# Mutating a minibinder against a Neptunomonas dehydrogenase

Target, a dehydrogenase from Neptunomonas (possibly one domain of it): MGNSYLQFHIELLKQTHNQLLTYPPFKDAENPDDEAFLDALVAVITLTENQEADYLSHGQDLLTQWIRRYPDTAPLIPRDLFWFYGGDCLHFMPDEEINLFQQLDEARWEAEQTNEPYDYAPMRARILGLTALH

Starting binder: MSEEILKEFVRVLFRGFRDYQIELYLMRRDLGLDVSIDREGLKEFLEKKADRFIERNIPEEEREEARKILMEILDKFVKFPLQ

Computed backbone of the complex, before any changes:
Amino acid sequence: MGNSYLQFHIELLKQTHNQLLTYPPFKDAENPDDEAFLDALVAVITLTENQEADYLSHGQDLLTQWIRRYPDTAPLIPRDLFWFYGGDCLHFMPDEEINLFQQLDEARWEAEQTNEPYDYAPMRARILGLTALH
Amino acid sequence: MSEEILKEFVRVLFRGFRDYQIELYLMRRDLGLDVSIDREGLKEFLEKKADRFIERNIPEEEREEARKILMEILDKFVKFPLQ
């Protein structure tokens, strides 16, 4: 598995964190519980960067709590992150979406078998763009 | 063994991995079990999928050799989605 796949998702989570800060209740956050959630999000970024044991489980817990506690901001979460962290998060994904990301993972698998260098972002754009036309 | 059968097998493995994750989620949600993905559990789950694939797609006289090839792919696959 190449670093471009990991880095793609780290950047997505960081960008989503920055977006989240501009929306209620996090814009001008005063509630300690909301501040603790933001700290947990940052912690998941760090755990993912370091590939700490259980980083996938922590990401799964974060995304599940996000949807439960902050449903108005849940649409900000890129679907890629539900697939990336997996596990419990898969029940938030309709079958059509799961099939799209499975095709993308199959392409990653094929690329790694040939030892040809690849960049994940262009691969994703091509595969998801083709499937979206259907 | 044809390239198309190998590609189809890999698709079965990816679907099996998805099914395994959902099964573990349901165990945690419905039964309160503290279970998580591990490579041996995933491998065991996928081996059952592989046996059915072989029965459906591989002539009986070719199954022993096909199983050797497909199990090598399965062993590589188990490392892929967990990295």

All structures and outcomes here are computed predictions, and none has been confirmed by experiment.

1. Q: What do the binder mutations F14->Y and K76->E do?

A: Predicted affinity falls far below that of the starting design, and the mutant cannot be placed reliably. Originally, F14 lies against the target's Q102, D105, E106 and W109, while K76 touches target W109 and hydrogen-bonds to Q113. The added hydroxyl may fit poorly, or the new negative charge may clash with this acidic helix.

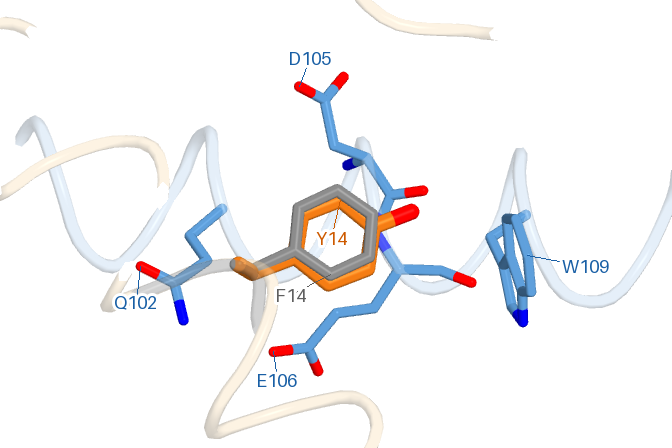
F14->Y, with the old side chain gray, the new one orange, and target Q102, D105, E106 and W109 blue. Each close-up shows one of several predicted models, with close polar atoms joined by dashes; the discussion ignores those that don't recur across predictions.

2. Q: How does a mutant with V10->F, F14->N, Y25->Q and K76->L fare?

A: It comes out far behind in the prediction, with no dependable pose. Binder V10, F14 and K76 originally meet target W109, and Y25 meets target D88 and H91. Trading two rings for smaller amides probably costs packing, though no single mutation can be blamed.

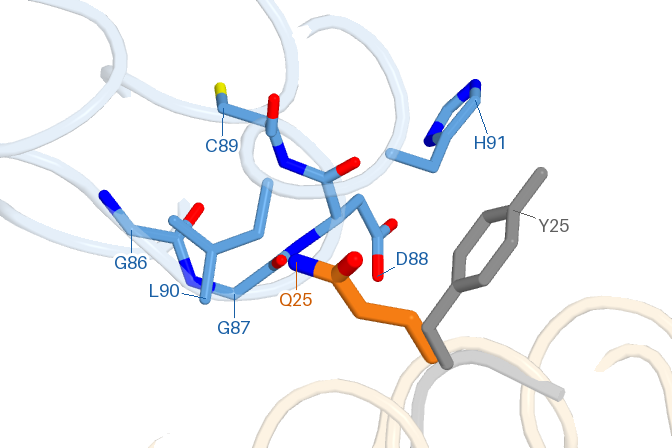
Y25->Q beside the target stretch from G86 to H91.

3. Q: What about Y25->N with F80->Q?

A: The modelled interaction gets weaker, and the binder's placement becomes uncertain. The Y25 ring normally rests on target D88 and H91, and F80 on target R108, W109 and E112. Amides may offer too little surface to replace them.

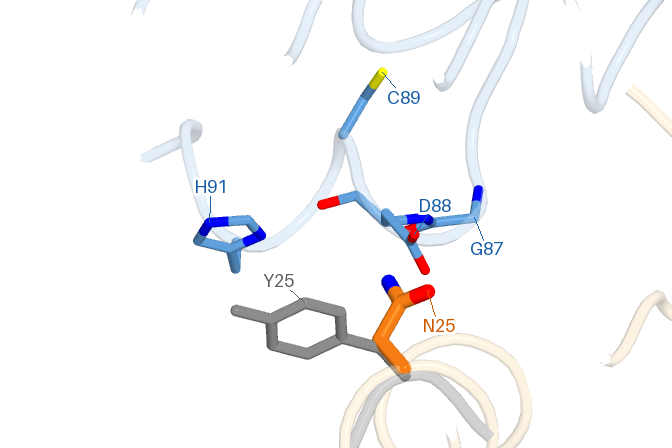
Y25->N near target G87, D88, C89 and H91.

4. Q: What follows from R15->M and S36->E?

A: Predicted affinity increases, making this the best design so far. Position 15 gives up a marginal contact with target Q102. In the binder's loop, E36 reaches target D54 and hydrogen-bonds to S57, where the shorter serine has no lasting partner. The pose also shifts: binder R18 leaves target I98 for L90 and a salt bridge with D105, while binder Q21 loses its hydrogen bond to target G87 and its contact with L90. Either new polar link could contribute.

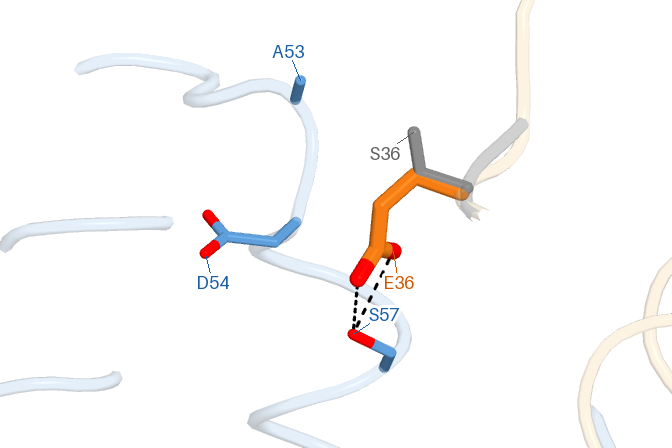
S36->E with target A53, D54 and S57.

5. Q: How do E36->L and F77->W affect the design?

A: They are predicted to impair binding severely, leaving no trustworthy pose. Leucine cannot reproduce the hydrogen bond from E36 to target S57, and tryptophan may be too bulky where F77 meets target W109.

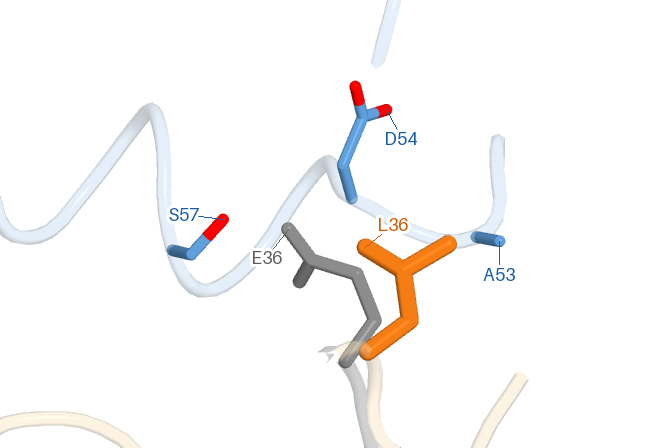
E36->L with target A53, D54 and S57.

6. Q: What happens with F14->L, R18->K, E36->T and Q83->E?

A: The modelled interaction gets much weaker, and no clear pose emerges. Q83 only grazes the target, but the other mutations alter F14's packing, R18's salt bridge to target D105 and E36's hydrogen bond to target S57. Shortening all three side chains at once may be too much.

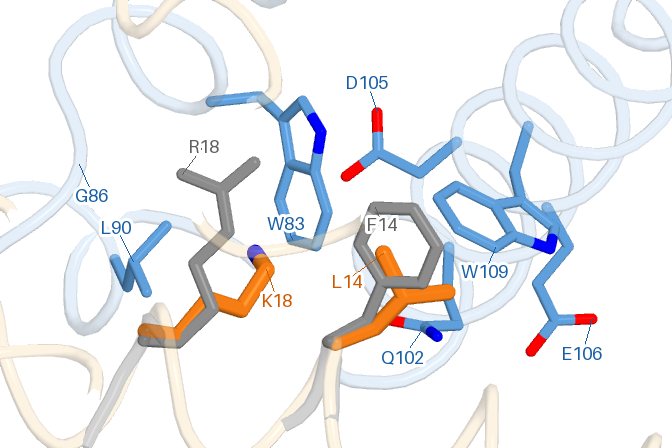
R18->K and F14->L among target W83, L90, Q102, D105, E106 and W109.

7. Q: What is the effect of K76->A and L82->A?

A: Predicted affinity decreases sharply, and the binder has no convincing placement. L82 has no regular target partner, so the likelier cause is K76->A: alanine can neither stretch along target W109 nor hydrogen-bond to Q113 through its side chain.

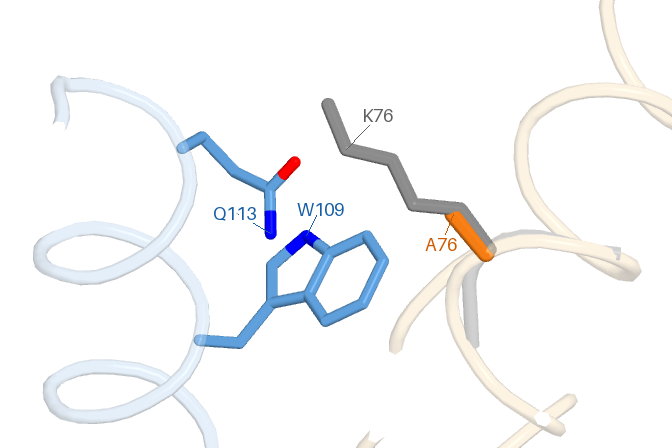
K76->A beside target W109 and Q113.

8. Q: Where do I37->L and P81->V leave the design?

A: It comes out ahead in the prediction, and both mutations are kept. I37 only brushes target L56, and neither new residue makes a persistent contact, so the benefit may be indirect. As the pose shifts, binder Q21 regains target G87 and L90, while binder R18 lets go of target W83, L90 and D105.

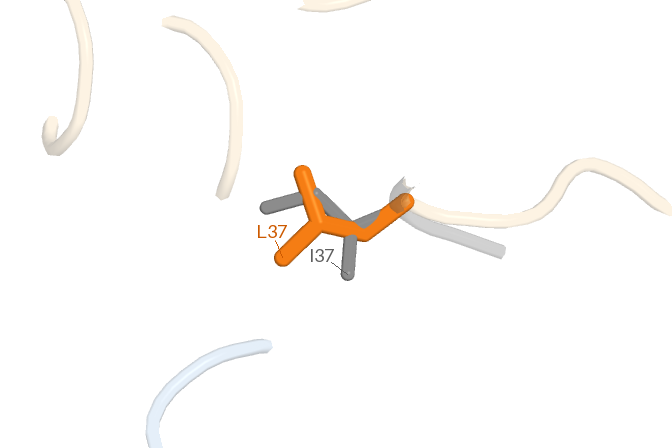
I37->L, with no target residue close enough to draw.

9. Q: What comes of F14->R, Y25->F and L31->E?

A: They are predicted to diminish binding greatly, and the pose is unresolved. Arginine puts a charge where F14 lies against target W109, and Y25 loses its hydroxyl near target D88 and H91. Either seems a likelier cause than position 31, which has no stable contact to lose.

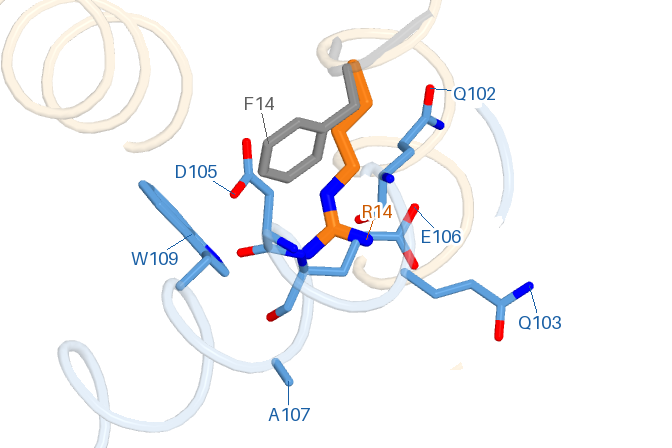
F14->R near target Q102, D105, E106 and W109.

10. Q: And F14->R with Y25->H and R28->K?

A: This mutant falls far behind in the prediction, without a reliable pose. It alters both packing rings and R28's salt bridge to target D88. Two setbacks with R14 suggest that nearby target D105 and E106 do not make this a good site for arginine, although neither mutant isolates it.

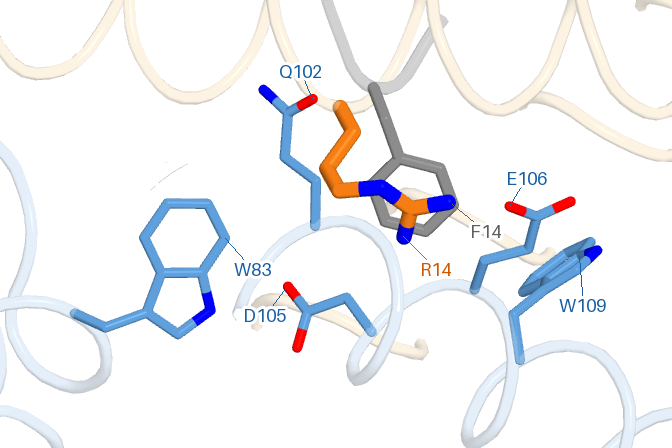
F14->R with target W83, Q102, D105, E106 and W109.

11. Q: What do L31->E and K48->E do?

A: Predicted affinity is essentially unchanged, so the best design so far stays in place. Neither position engages the target before or after, which may be why the added acids are tolerated.

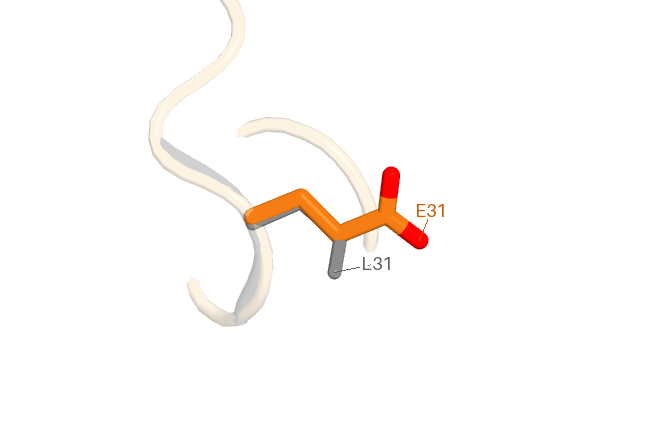
L31->E, with no target residue within drawing range.

12. Q: How about L6->K, D19->E, R39->E and K48->E?

A: Together they are predicted to boost binding, and all four carry forward. None holds a target contact before or after, but the pose moves. Binder R18 settles against target W83 and L90 and hydrogen-bonds to the W83 backbone, while binder Q21 releases target G87 and L90. The contacts do not reveal which mutation is responsible.

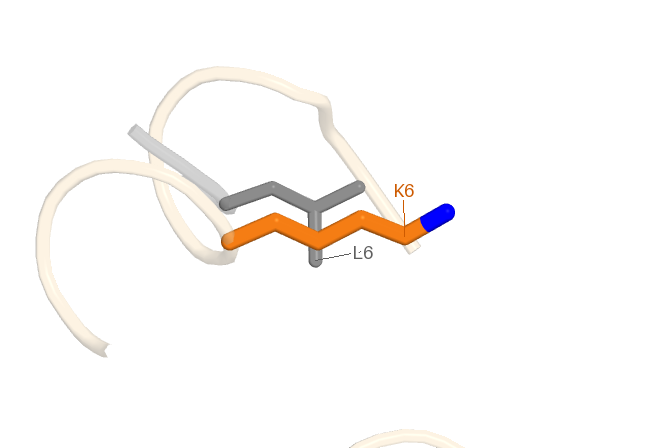
L6->K, with no target residue near enough to show.

13. Q: What results from F14->L, M15->R and L31->E?

A: The modelled interaction gets stronger, giving a new best design so far. L14 keeps target D105 and E106 but gives up Q102 and W109. The restored R15 skims target Q102, E31 stays unengaged, and binder K76 regains its hydrogen bond to target Q113. The credit cannot be divided, but position 14 evidently needs no ring in this setting, despite mutant 6.

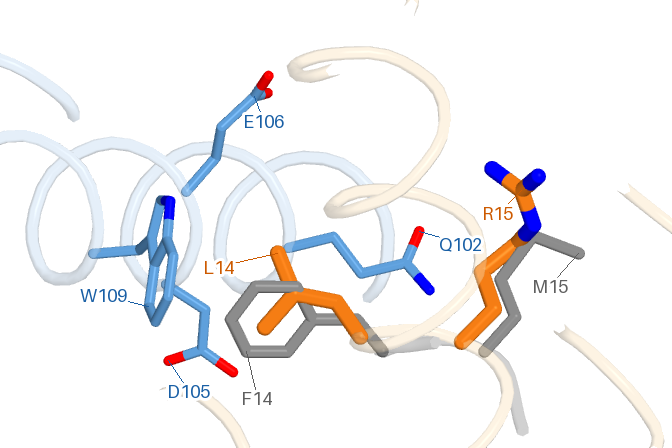
F14->L and M15->R beside target Q102, D105, E106 and W109.

14. Q: How does the design respond to V10->S and L82->T?

A: Predicted affinity decreases. S10 replaces valine's nonpolar contact with a hydrogen bond to target W109, and position 82 loses a faint contact with target Q51. Binder I73 and K76 also leave W109, and K76 loses target Q113. The new hydrogen bond seems a poor exchange for packing around the tryptophan.

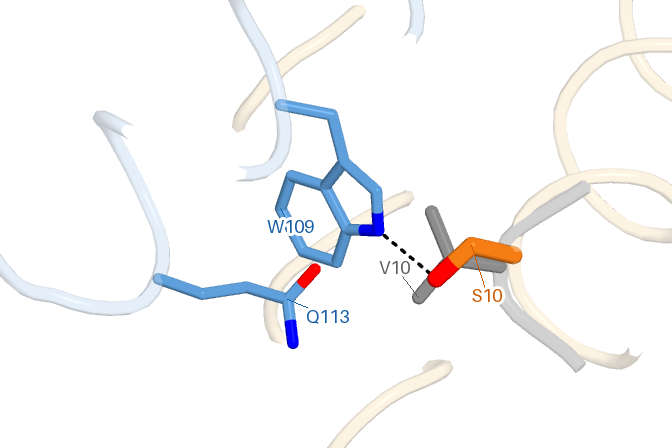
V10->S next to target W109 and Q113.

15. Q: What happens with R15->I, R18->A, K76->Y and F77->N?

A: The mutant comes out far behind in the prediction. It adopts a different pose in which none of the four new residues holds the target. Losing R18's links to target W83, L90 and D105, along with the packing of K76 and F77 against target W109, plausibly removes two anchors together.

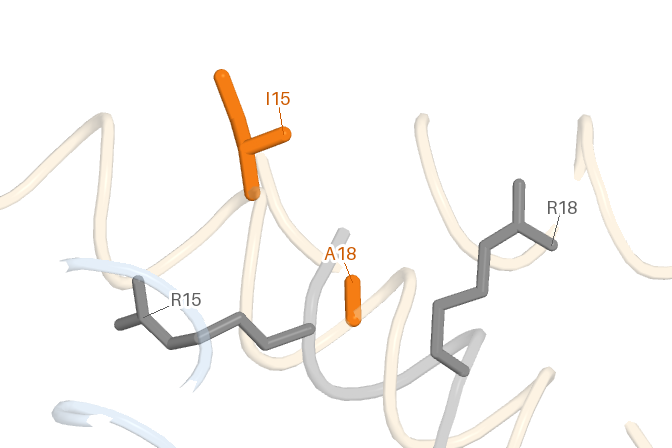
R18->A and R15->I, with no target residue close enough to draw.

16. Q: What do L14->M and Q21->K bring?

A: They are predicted to impair binding greatly, even though M14 adds contacts with target Q102 and W109. K21 swaps glutamine's hydrogen bond to the target's Y85 backbone for one to the F84 backbone, and touches target L56. Binder R18 gains a bond to target Q102 but loses those to W83 and D105, and binder R28 loses target Q60. This disturbed polar network may outweigh the extra packing.

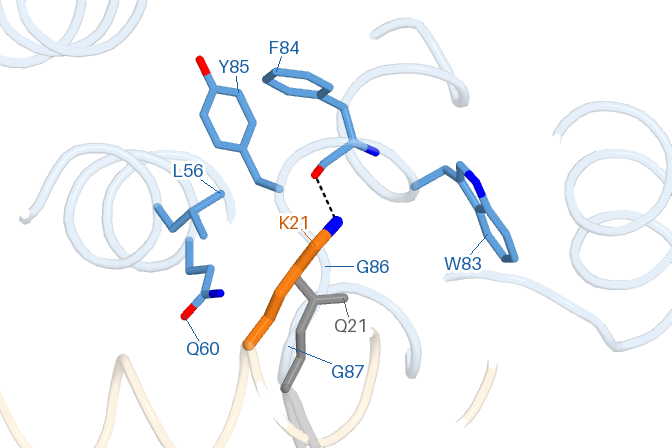
Q21->K among target L56, Q60 and W83 through G87.

17. Q: What is the outcome of E36->P, F80->M and L82->D?

A: The modelled interaction gets far weaker. Proline only grazes target D54 and lacks E36's hydrogen bond to target S57. M80 keeps target W109 and E112 but loses R108, and D82 drops a light contact with target Q51. Binder Q21 and R28 also lose their hydrogen bonds to target Y85 and Q60, suggesting a wider loosening.

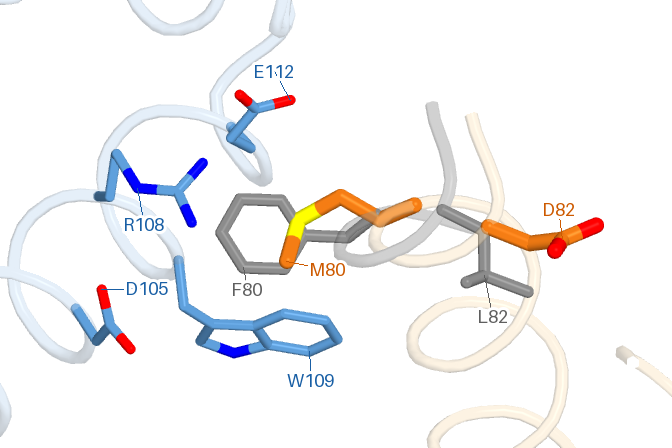
F80->M and L82->D with target D105, R108, W109 and E112.

The best design overall is mutant 13, which builds on mutants 4, 8 and 12 and is predicted to bind far better than the start: MSEEIKKEFVRVLLRGFREYQIELYLMRRDEGLDVELDEEGLKEFLEEKADRFIERNIPEEEREEARKILMEILDKFVKFVLQ

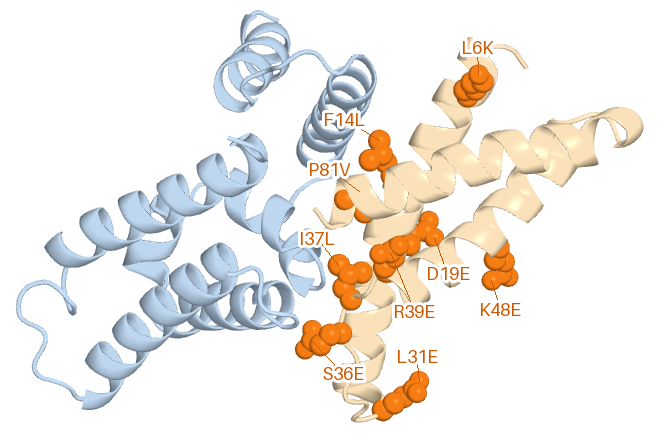
The final complex, with the target pale blue, the binder pale orange, and side chains that differ from the start as orange spheres.

The predictions favor a binder that surrounds target W109 with nonpolar surface from V10, I73, F77, F80 and the long chain of K76, whose tip bonds to target Q113. Binder position 14 suits leucine or phenylalanine, and tyrosine remains preferred at 25, against target D88.

They also favor long polar side chains: R18 for target D105 and the W83 backbone, R11 for target E106, Q21 for the target's Y85 backbone, R28 for target Q60, and E36 for target S57. Mutations outside the interface can help, perhaps by adjusting the pose.

Because every mutant combines mutations, what to avoid is an inference: small or polar replacements around target W109, arginine at binder position 14, amides at 25, and changes that break the polar links of binder R18, Q21 or E36.